Designing a minibinder against a Nitratiruptor DNA-binding response regulator

The target is a DNA-binding response regulator from an unclassified Nitratiruptor: MICESLLKGVKALYIEDEETIRNLMKEILTGTFQRFDTASNLNEAKKLLEEHRYDLVISDIELGEKRDGLDFVQKLKEKYEQIIVIMLTAYSEKERLLKAIEAGVNKYLIKPVDPEELKKNICELLEKKYSKKVYDLGQGFRYIASEAKIVHKNNVSKLTKKEKKLLDLLLDHAGQIVPTQTIEEAIWEDEECSNNALRTLVKRVRQKTYKELIKNYSGLGYSLLLDKT

The starting design is a 77-residue minibinder: MESIRELLEEVYEDLEEIFEEGLKKGKSEEEIREALKEAFEKYREEFKNVGAPEKAFKRLAYILILFLTEVKRRFRR

Modelled complex:
């Protein structure tokens, strides 16, 4: 399946408050998606999200006030769990990256971004989504995300809702440290999280997979330990 | 076809200079934005005159988007 075919099935919403930038982006992406809507602010975006279903939201990380932008992405992900969010930014500062991860952003891209490179990044995210999210965790373990199942040889283990949320969050940020607070907020939402609850949850996932899969970075958070070559 | 790549490099350098000189001279956000848009339209016409492919126009538009984004960031701190 080629990238262009994947993109033509996508309903995308682009949020940008500067009219010239918004119009130029619409022109550049003409014919790329099934539907490409634009919004000039968060209120307009919220209205469009109520009226239409979207697979993808593309937004500038500096959109509006800092709190409004962070809250918007968090609420968007809470309401539309499967929606893909991409942030475009001119800066690659570590603090901005951590903020984007805390908000639940699927990818941030540093400008300038070649139109073909933007499309390639979207396709990569879609391929993960449409492949039914079967992950190779290493050491012969496979994770079937749609079924919340870990398969190893002939053994099948089912993940609880919280175990699945943990593993999915870490996979979405593979190779990156996900802060402890981000994990706790994503998994326990409105519930209280005891000091040991996350450690216990990590232990349970390790028991269904293997010890080295999840690495603890004391004082910072957790990551999937994926070897790259 | 080599001239299109050289034109794109020239566009980037020109828009960068407009942005940097505008900041140095204390020009307003609107003044810098309009200067960037004016230069962009000149280059857009030049690309049209030399028969540039659609891909080149998209790259030209992206270069303007980059500098307009930088103007926004610089003035909205």
């Amino acid at each position: 399946m080629i990238c262009e075919s994947l993109l033509k099935g996508v309903k995308a919403l682009y949020i940008e408050d500067e009219e010239t930038i918004r119009n130029l982006m619409k022109e550049i992406l003409t014919g790329t998606f099934q539907r490409f809507d634009t919004a000039s602010n968060l209120n307009e975006a919220k209205k469009l999200l109520e009226e239409h279903r979207y697979d993808l939201v593309i937004s500038d990380i500096e959109l509006g006030e800092k709190r409004d932008g962070l809250d918007f992405v968090q609420k968007l992900k809470e309401k539309y769990e499967q929606i893909i969010v991409i942030m475009l930014t001119a800066y690659s500062e570590k603090e901005r990256l951590l903020k984007a991860i805390e908000a639940g952003v699927n990818k941030y891209l540093i400008k300038p971004v070649d139109p073909e490179e933007l499309k390639k990044n979207i396709c990569e995210l879609l391929e993960k989504k449409y492949s039914k999210k079967v992950y190779d965790l290493g050491q012969g373990f496979r994770y079937i995300a749609s079924e919340a199942k870990i398969v190893h040889k002939n053994n099948v283990s089912k993940l609880t809702k919280k175990e699945k949320k943990l593993l999915d969050l870490l996979l979405d940020h593979a190779g990156q440290i996900v802060p402890t607070q981000t994990i706790e907020e994503a998994i326990w939402e409105d519930e209280e999280c005891s000091n040991n609850a996350l450690r216990t949850l990590v232990k349970r996932v390790r028991q269904k997979t293997y010890k080295e899969l999840i690495k603890n970075y004391s004082g910072l958070g957790y990551s999937l330990l994926l070897d790259k070559t | 076809m080599e001239s299109i790549r050289e034109l794109l490099e020239e566009v980037y350098e020109d828009l960068e200079e407009i942005f940097e000189e505008g900041l140095k001279k204390g020009k307003s956000e609107e003044e810098i934005r309009e200067a960037l848009k004016e230069a962009f339209e000149k280059y857009r016409e030049e690309f049209k005159n030399v028969g540039a492919p659609e891909k080149a126009f998209k790259r030209l538009a992206y270069i303007l988007i980059l500098f307009l984004t930088e103007v926004k960031r610089r003035f909205r701190r």

The site on the target has a hydrophobic middle formed by I21, L24, M25 and I28, with T20, E27 and the K111 to P115 stretch alongside. At one end lie the acidic E16, D17, E18, D60 and E62, near A90 and Y91. The binder lays helix 3 across this surface, with further contacts from helix 2. Every structure and outcome described here comes from computational prediction, and none has been measured. Each variant changes the binder and is compared with the incumbent, the best design up to that point.

1. R44F, in helix 2, is predicted to impair binding. The arginine forms a salt bridge with target E27, which phenylalanine cannot do. The variant has no reliably modelled placement on the target, so it is unclear whether the lost charge or the added ring is responsible.

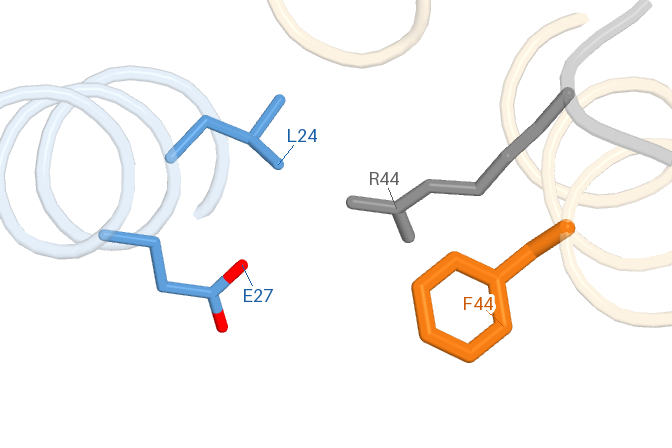
R44F beside target L24 and E27, with the old side chain in gray, the new one in orange and target residues in blue. These views use one predicted model apiece and draw its polar contacts as dashes; only those that persist from model to model count as bonds in the text.

2. With A61W, in helix 3, the modelled interaction gets much weaker. The alanine rests against target I28, while the tryptophan version yields no trustworthy complex. An indole ring is probably too large for this space.

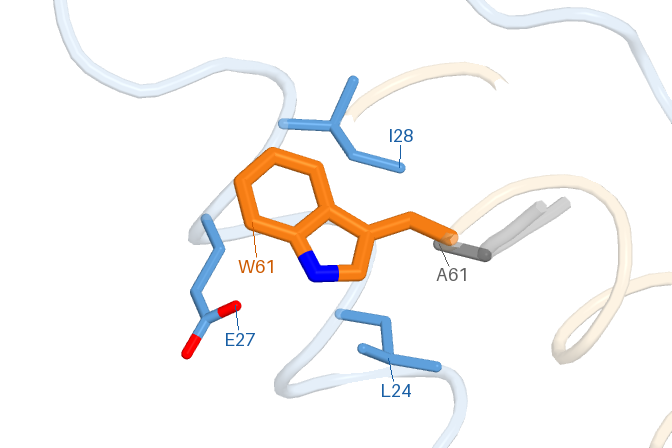
A61W with target L24, E27 and I28.

3. A61G/R73W underperforms in silico. Glycine only grazes target L24 and I28. Further along helix 3, position 73 moves from target A90 and Y91 to E62 and Y91, and binder T69 picks up target A90. Glycine may cost both packing and helix stability, but the two changes cannot be separated. The starting design remains the incumbent.

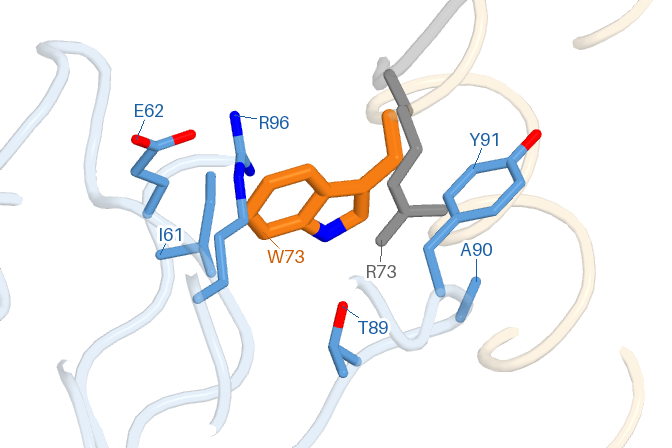
R73W among target residues including E62, A90 and Y91.

4. L66K, in helix 3, is computed to be favorable and becomes the incumbent. Both leucine and lysine lie against target P112, so the contacts do not explain the gain.

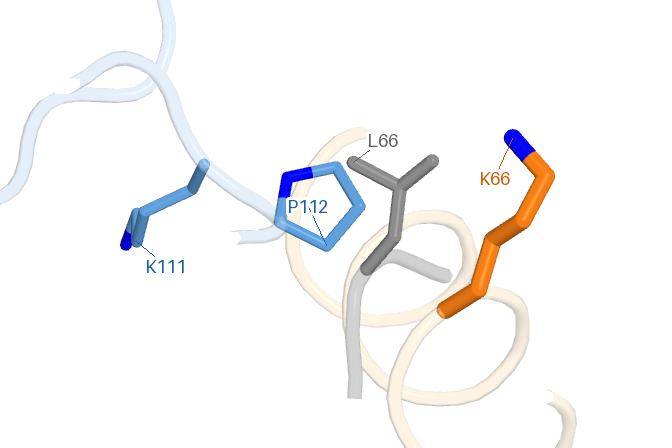
L66K next to target K111 and P112.

5. K66V leaves predicted binding about the same, and K66 stays. Valine also touches target P112. Since a small neutral residue does as well as lysine, the previous gain probably does not depend on positive charge.

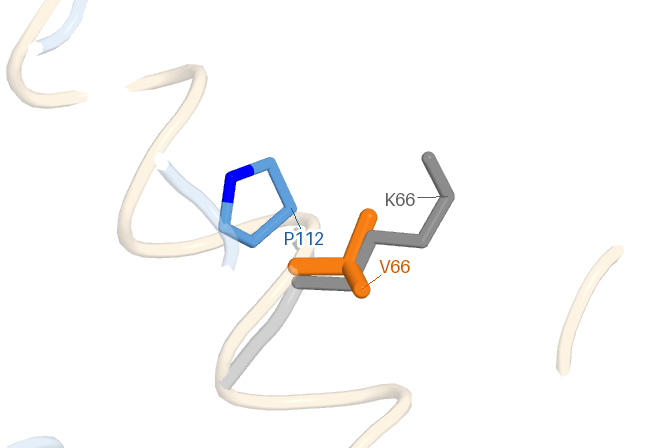
K66V beside target P112.

6. I65V, in the middle of helix 3, makes no clear difference in silico and is not kept. Valine retains the contacts with target L24 and M25, suggesting that isoleucine's extra methyl group adds little.

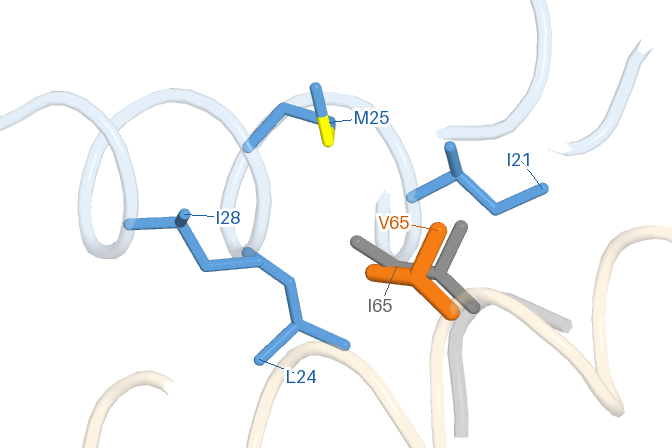
I65V with target I21, L24, M25 and I28.

7. R44I/I65Y is computed to be roughly neutral, so the incumbent stands. Tyrosine keeps target L24 and M25, reaches I21, I28 and P112, and hydrogen bonds to the V113 backbone. Binder K58 gains a hydrogen bond to the backbone of target T30, and binder Y62 trades target V113 for I28. Meanwhile, I44 gives up the salt bridge with target E27, and binder F40 leaves target L24. The gains and losses may cancel.

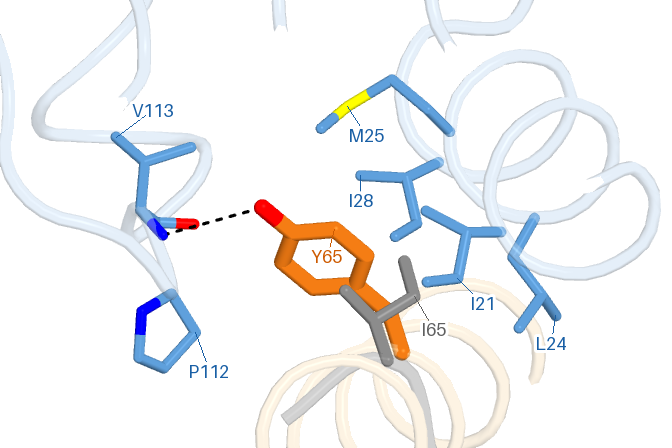
I65Y with target I21, L24, M25, I28, P112 and V113.

8. R59P is predicted to impair binding severely. Neither residue makes a lasting contact with the target here. The likely cause lies within helix 3, since proline lacks the backbone NH needed for helical hydrogen bonding and could distort the main binding helix.

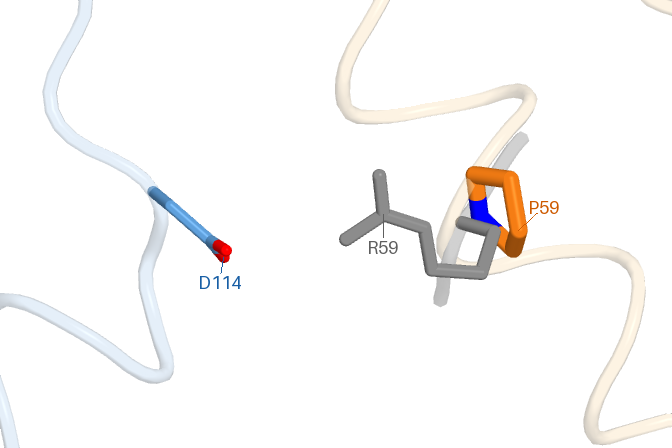
R59P and target D114.

9. K37N/R59T underperforms by a wide margin in silico. In helix 2, K37 lies against target T20, which the shorter asparagine hardly reaches. Position 59 has no stable target contact before or after. Both new residues are poorer helix formers than those they replace, which may contribute, but neither can be singled out.

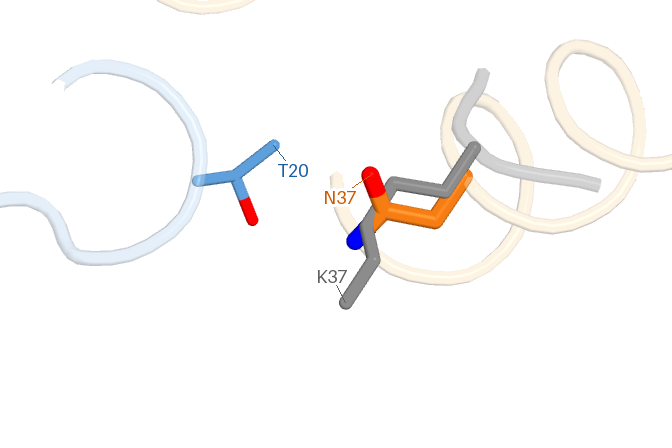
K37N beside target T20.

10. With A61L, the modelled interaction gets stronger, and the change joins L66K in the incumbent. Alanine meets only target I28, whereas leucine spans L24, E27 and I28, although binder F40 loses its contact with target L24. Leucine seems to fill a space that alanine and glycine leave partly empty and tryptophan overfills.

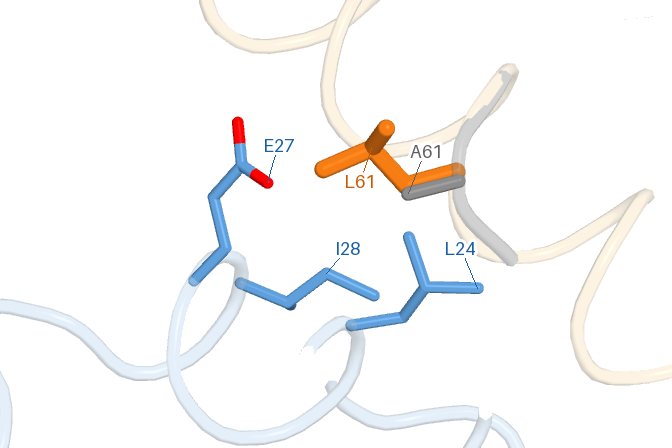
A61L with target L24, E27 and I28.

11. I65V/R73I is predicted to improve binding, and both changes carry forward. Position 65 still sits against target L24 and M25. At position 73, isoleucine keeps target A90 and adds K111, perhaps because a nonpolar side chain can approach that lysine without charge repulsion. The neutral result for I65V alone points toward R73I as the source of the gain, though that comparison was made before A61L was present.

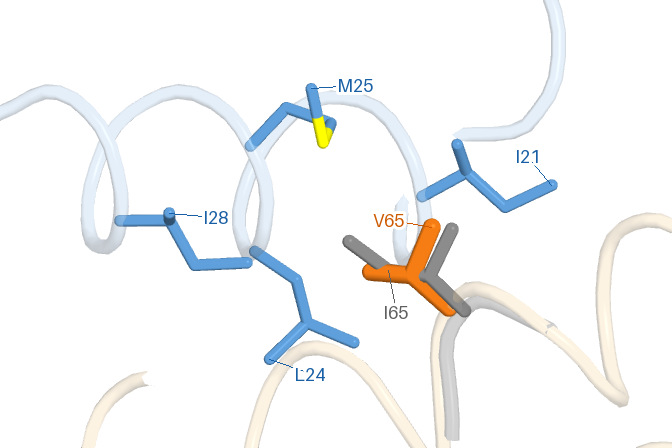
I65V amid target I21, L24, M25 and I28.

12. Y62A, in helix 3, performs about like the incumbent in silico and is not adopted. Tyrosine covers target V113, D114 and P115, while alanine retains only P115. The ring apparently contributes less than its footprint suggests.

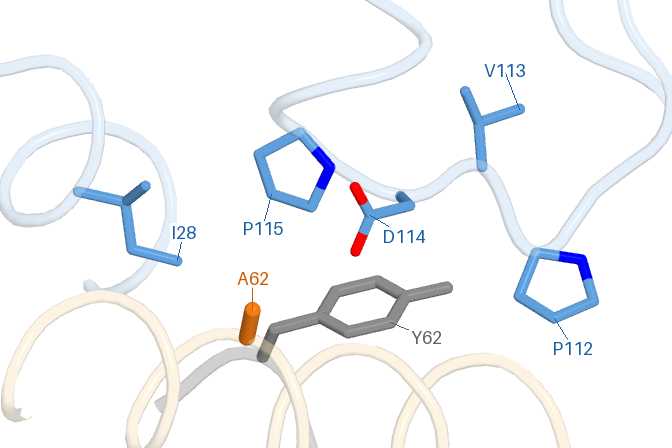
Y62A near target residues including V113, D114 and P115.

13. V65P/K66V is computed to be strongly unfavorable. Position 65 shifts from target L24 and M25 to I21 and L24, while position 66 stays on target P112. Binder K72 and R76 lose their salt bridges with target E16 and D17, respectively, and binder I73 leaves target K111. New contacts from binder F40, Y62 and R76 to target L24, V113 and Y91 do not compensate. Because K66V was tolerated earlier, a proline distorting the middle of helix 3 is the likelier cause.

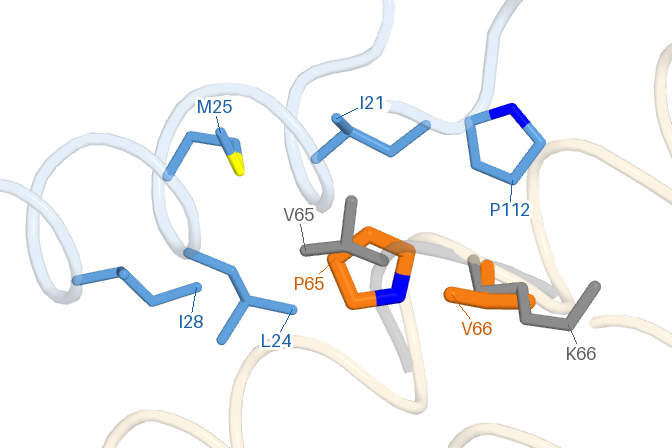
V65P/K66V with target I21, L24, M25, I28 and P112.

14. K72H, late in helix 3, weakens the modelled interaction. Lysine forms salt bridges with target E16, D17 and D60, despite the nearby positive charge of target K111. Histidine, shorter and mostly uncharged, finds no consistent partner. The bridges from binder R33 to target E18 and from binder R76 to target D17 also disappear, suggesting that K72 anchors this end of the interface.

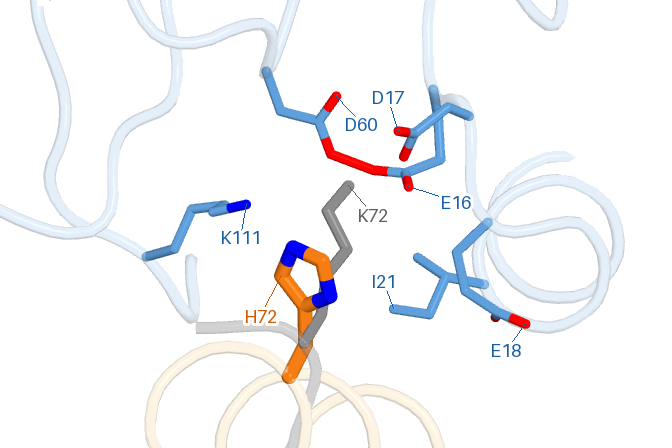
K72H with target E16, D17, E18, I21, D60 and K111.

15. R59K has little effect on predicted binding, and R59 stays. In the current incumbent, the arginine does form a salt bridge with target D114, which lysine fails to maintain. That bridge appears dispensable, at least when the replacement is positive and suits a helix.

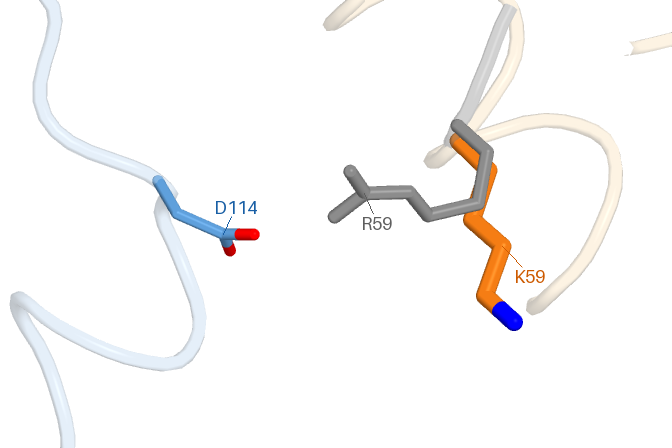
R59K and target D114.

16. K72M is computed to be unfavorable. Methionine leans on target E18 but cannot form the salt bridges with E16, D17 and D60. Binder I73 also loses target K111, and binder R76 loses target D17. Methionine is close to lysine in shape, so this result and K72H together point to a need for positive charge.

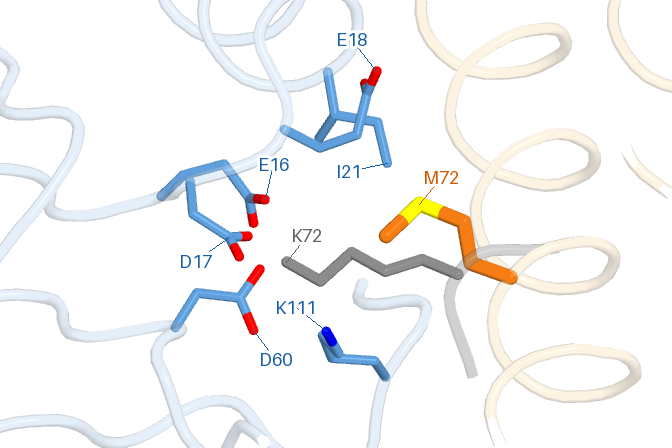
K72M with target E16, D17, E18, I21, D60 and K111.

The best design carries A61L/I65V/L66K/R73I, has a confidently modelled interface and far outperforms the start in silico: MESIRELLEEVYEDLEEIFEEGLKKGKSEEEIREALKEAFEKYREEFKNVGAPEKAFKRLLYILVKFLTEVKIRFRR

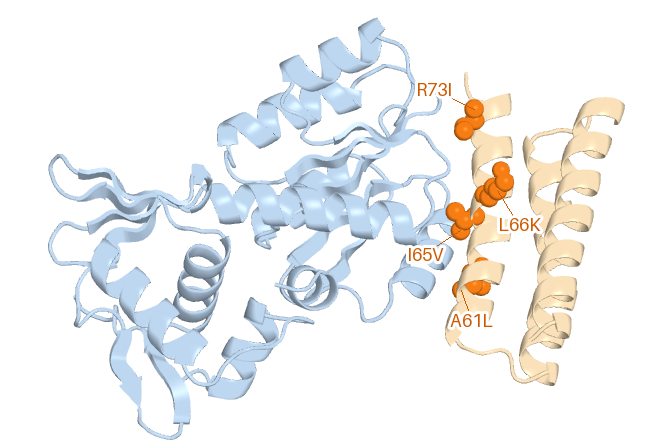
The final complex, with the target in pale blue, the binder in pale orange and the side chains that differ from the start as orange spheres.

The predictions favor a binder with an unbroken helix 3 that presents aliphatic side chains to target I21, L24, M25 and I28. Leucine is the best residue tried at binder position 61, and valine is enough at 65. Binder L64 and L68 complete this face but were never varied. At the acidic end, the models prefer lysine at binder position 72, facing target E16, D17 and D60, and probably isoleucine at 73, against target A90 and K111.

Around this core, binder R33, R44, R76 and R77 pair with target E18, E27, D17 and E62, respectively, and binder K37 hydrogen bonds to target T20, though the separate value of these contacts is unresolved. Other binder positions allow some freedom: 62 accepts tyrosine or alanine, 59 accepts arginine or lysine, and 66 does better with lysine than leucine, with valine matching lysine. The predictions argue against proline in helix 3, tryptophan at 61, phenylalanine at 44, removing the charge at 72, and the combinations A61G/R73W and K37N/R59T.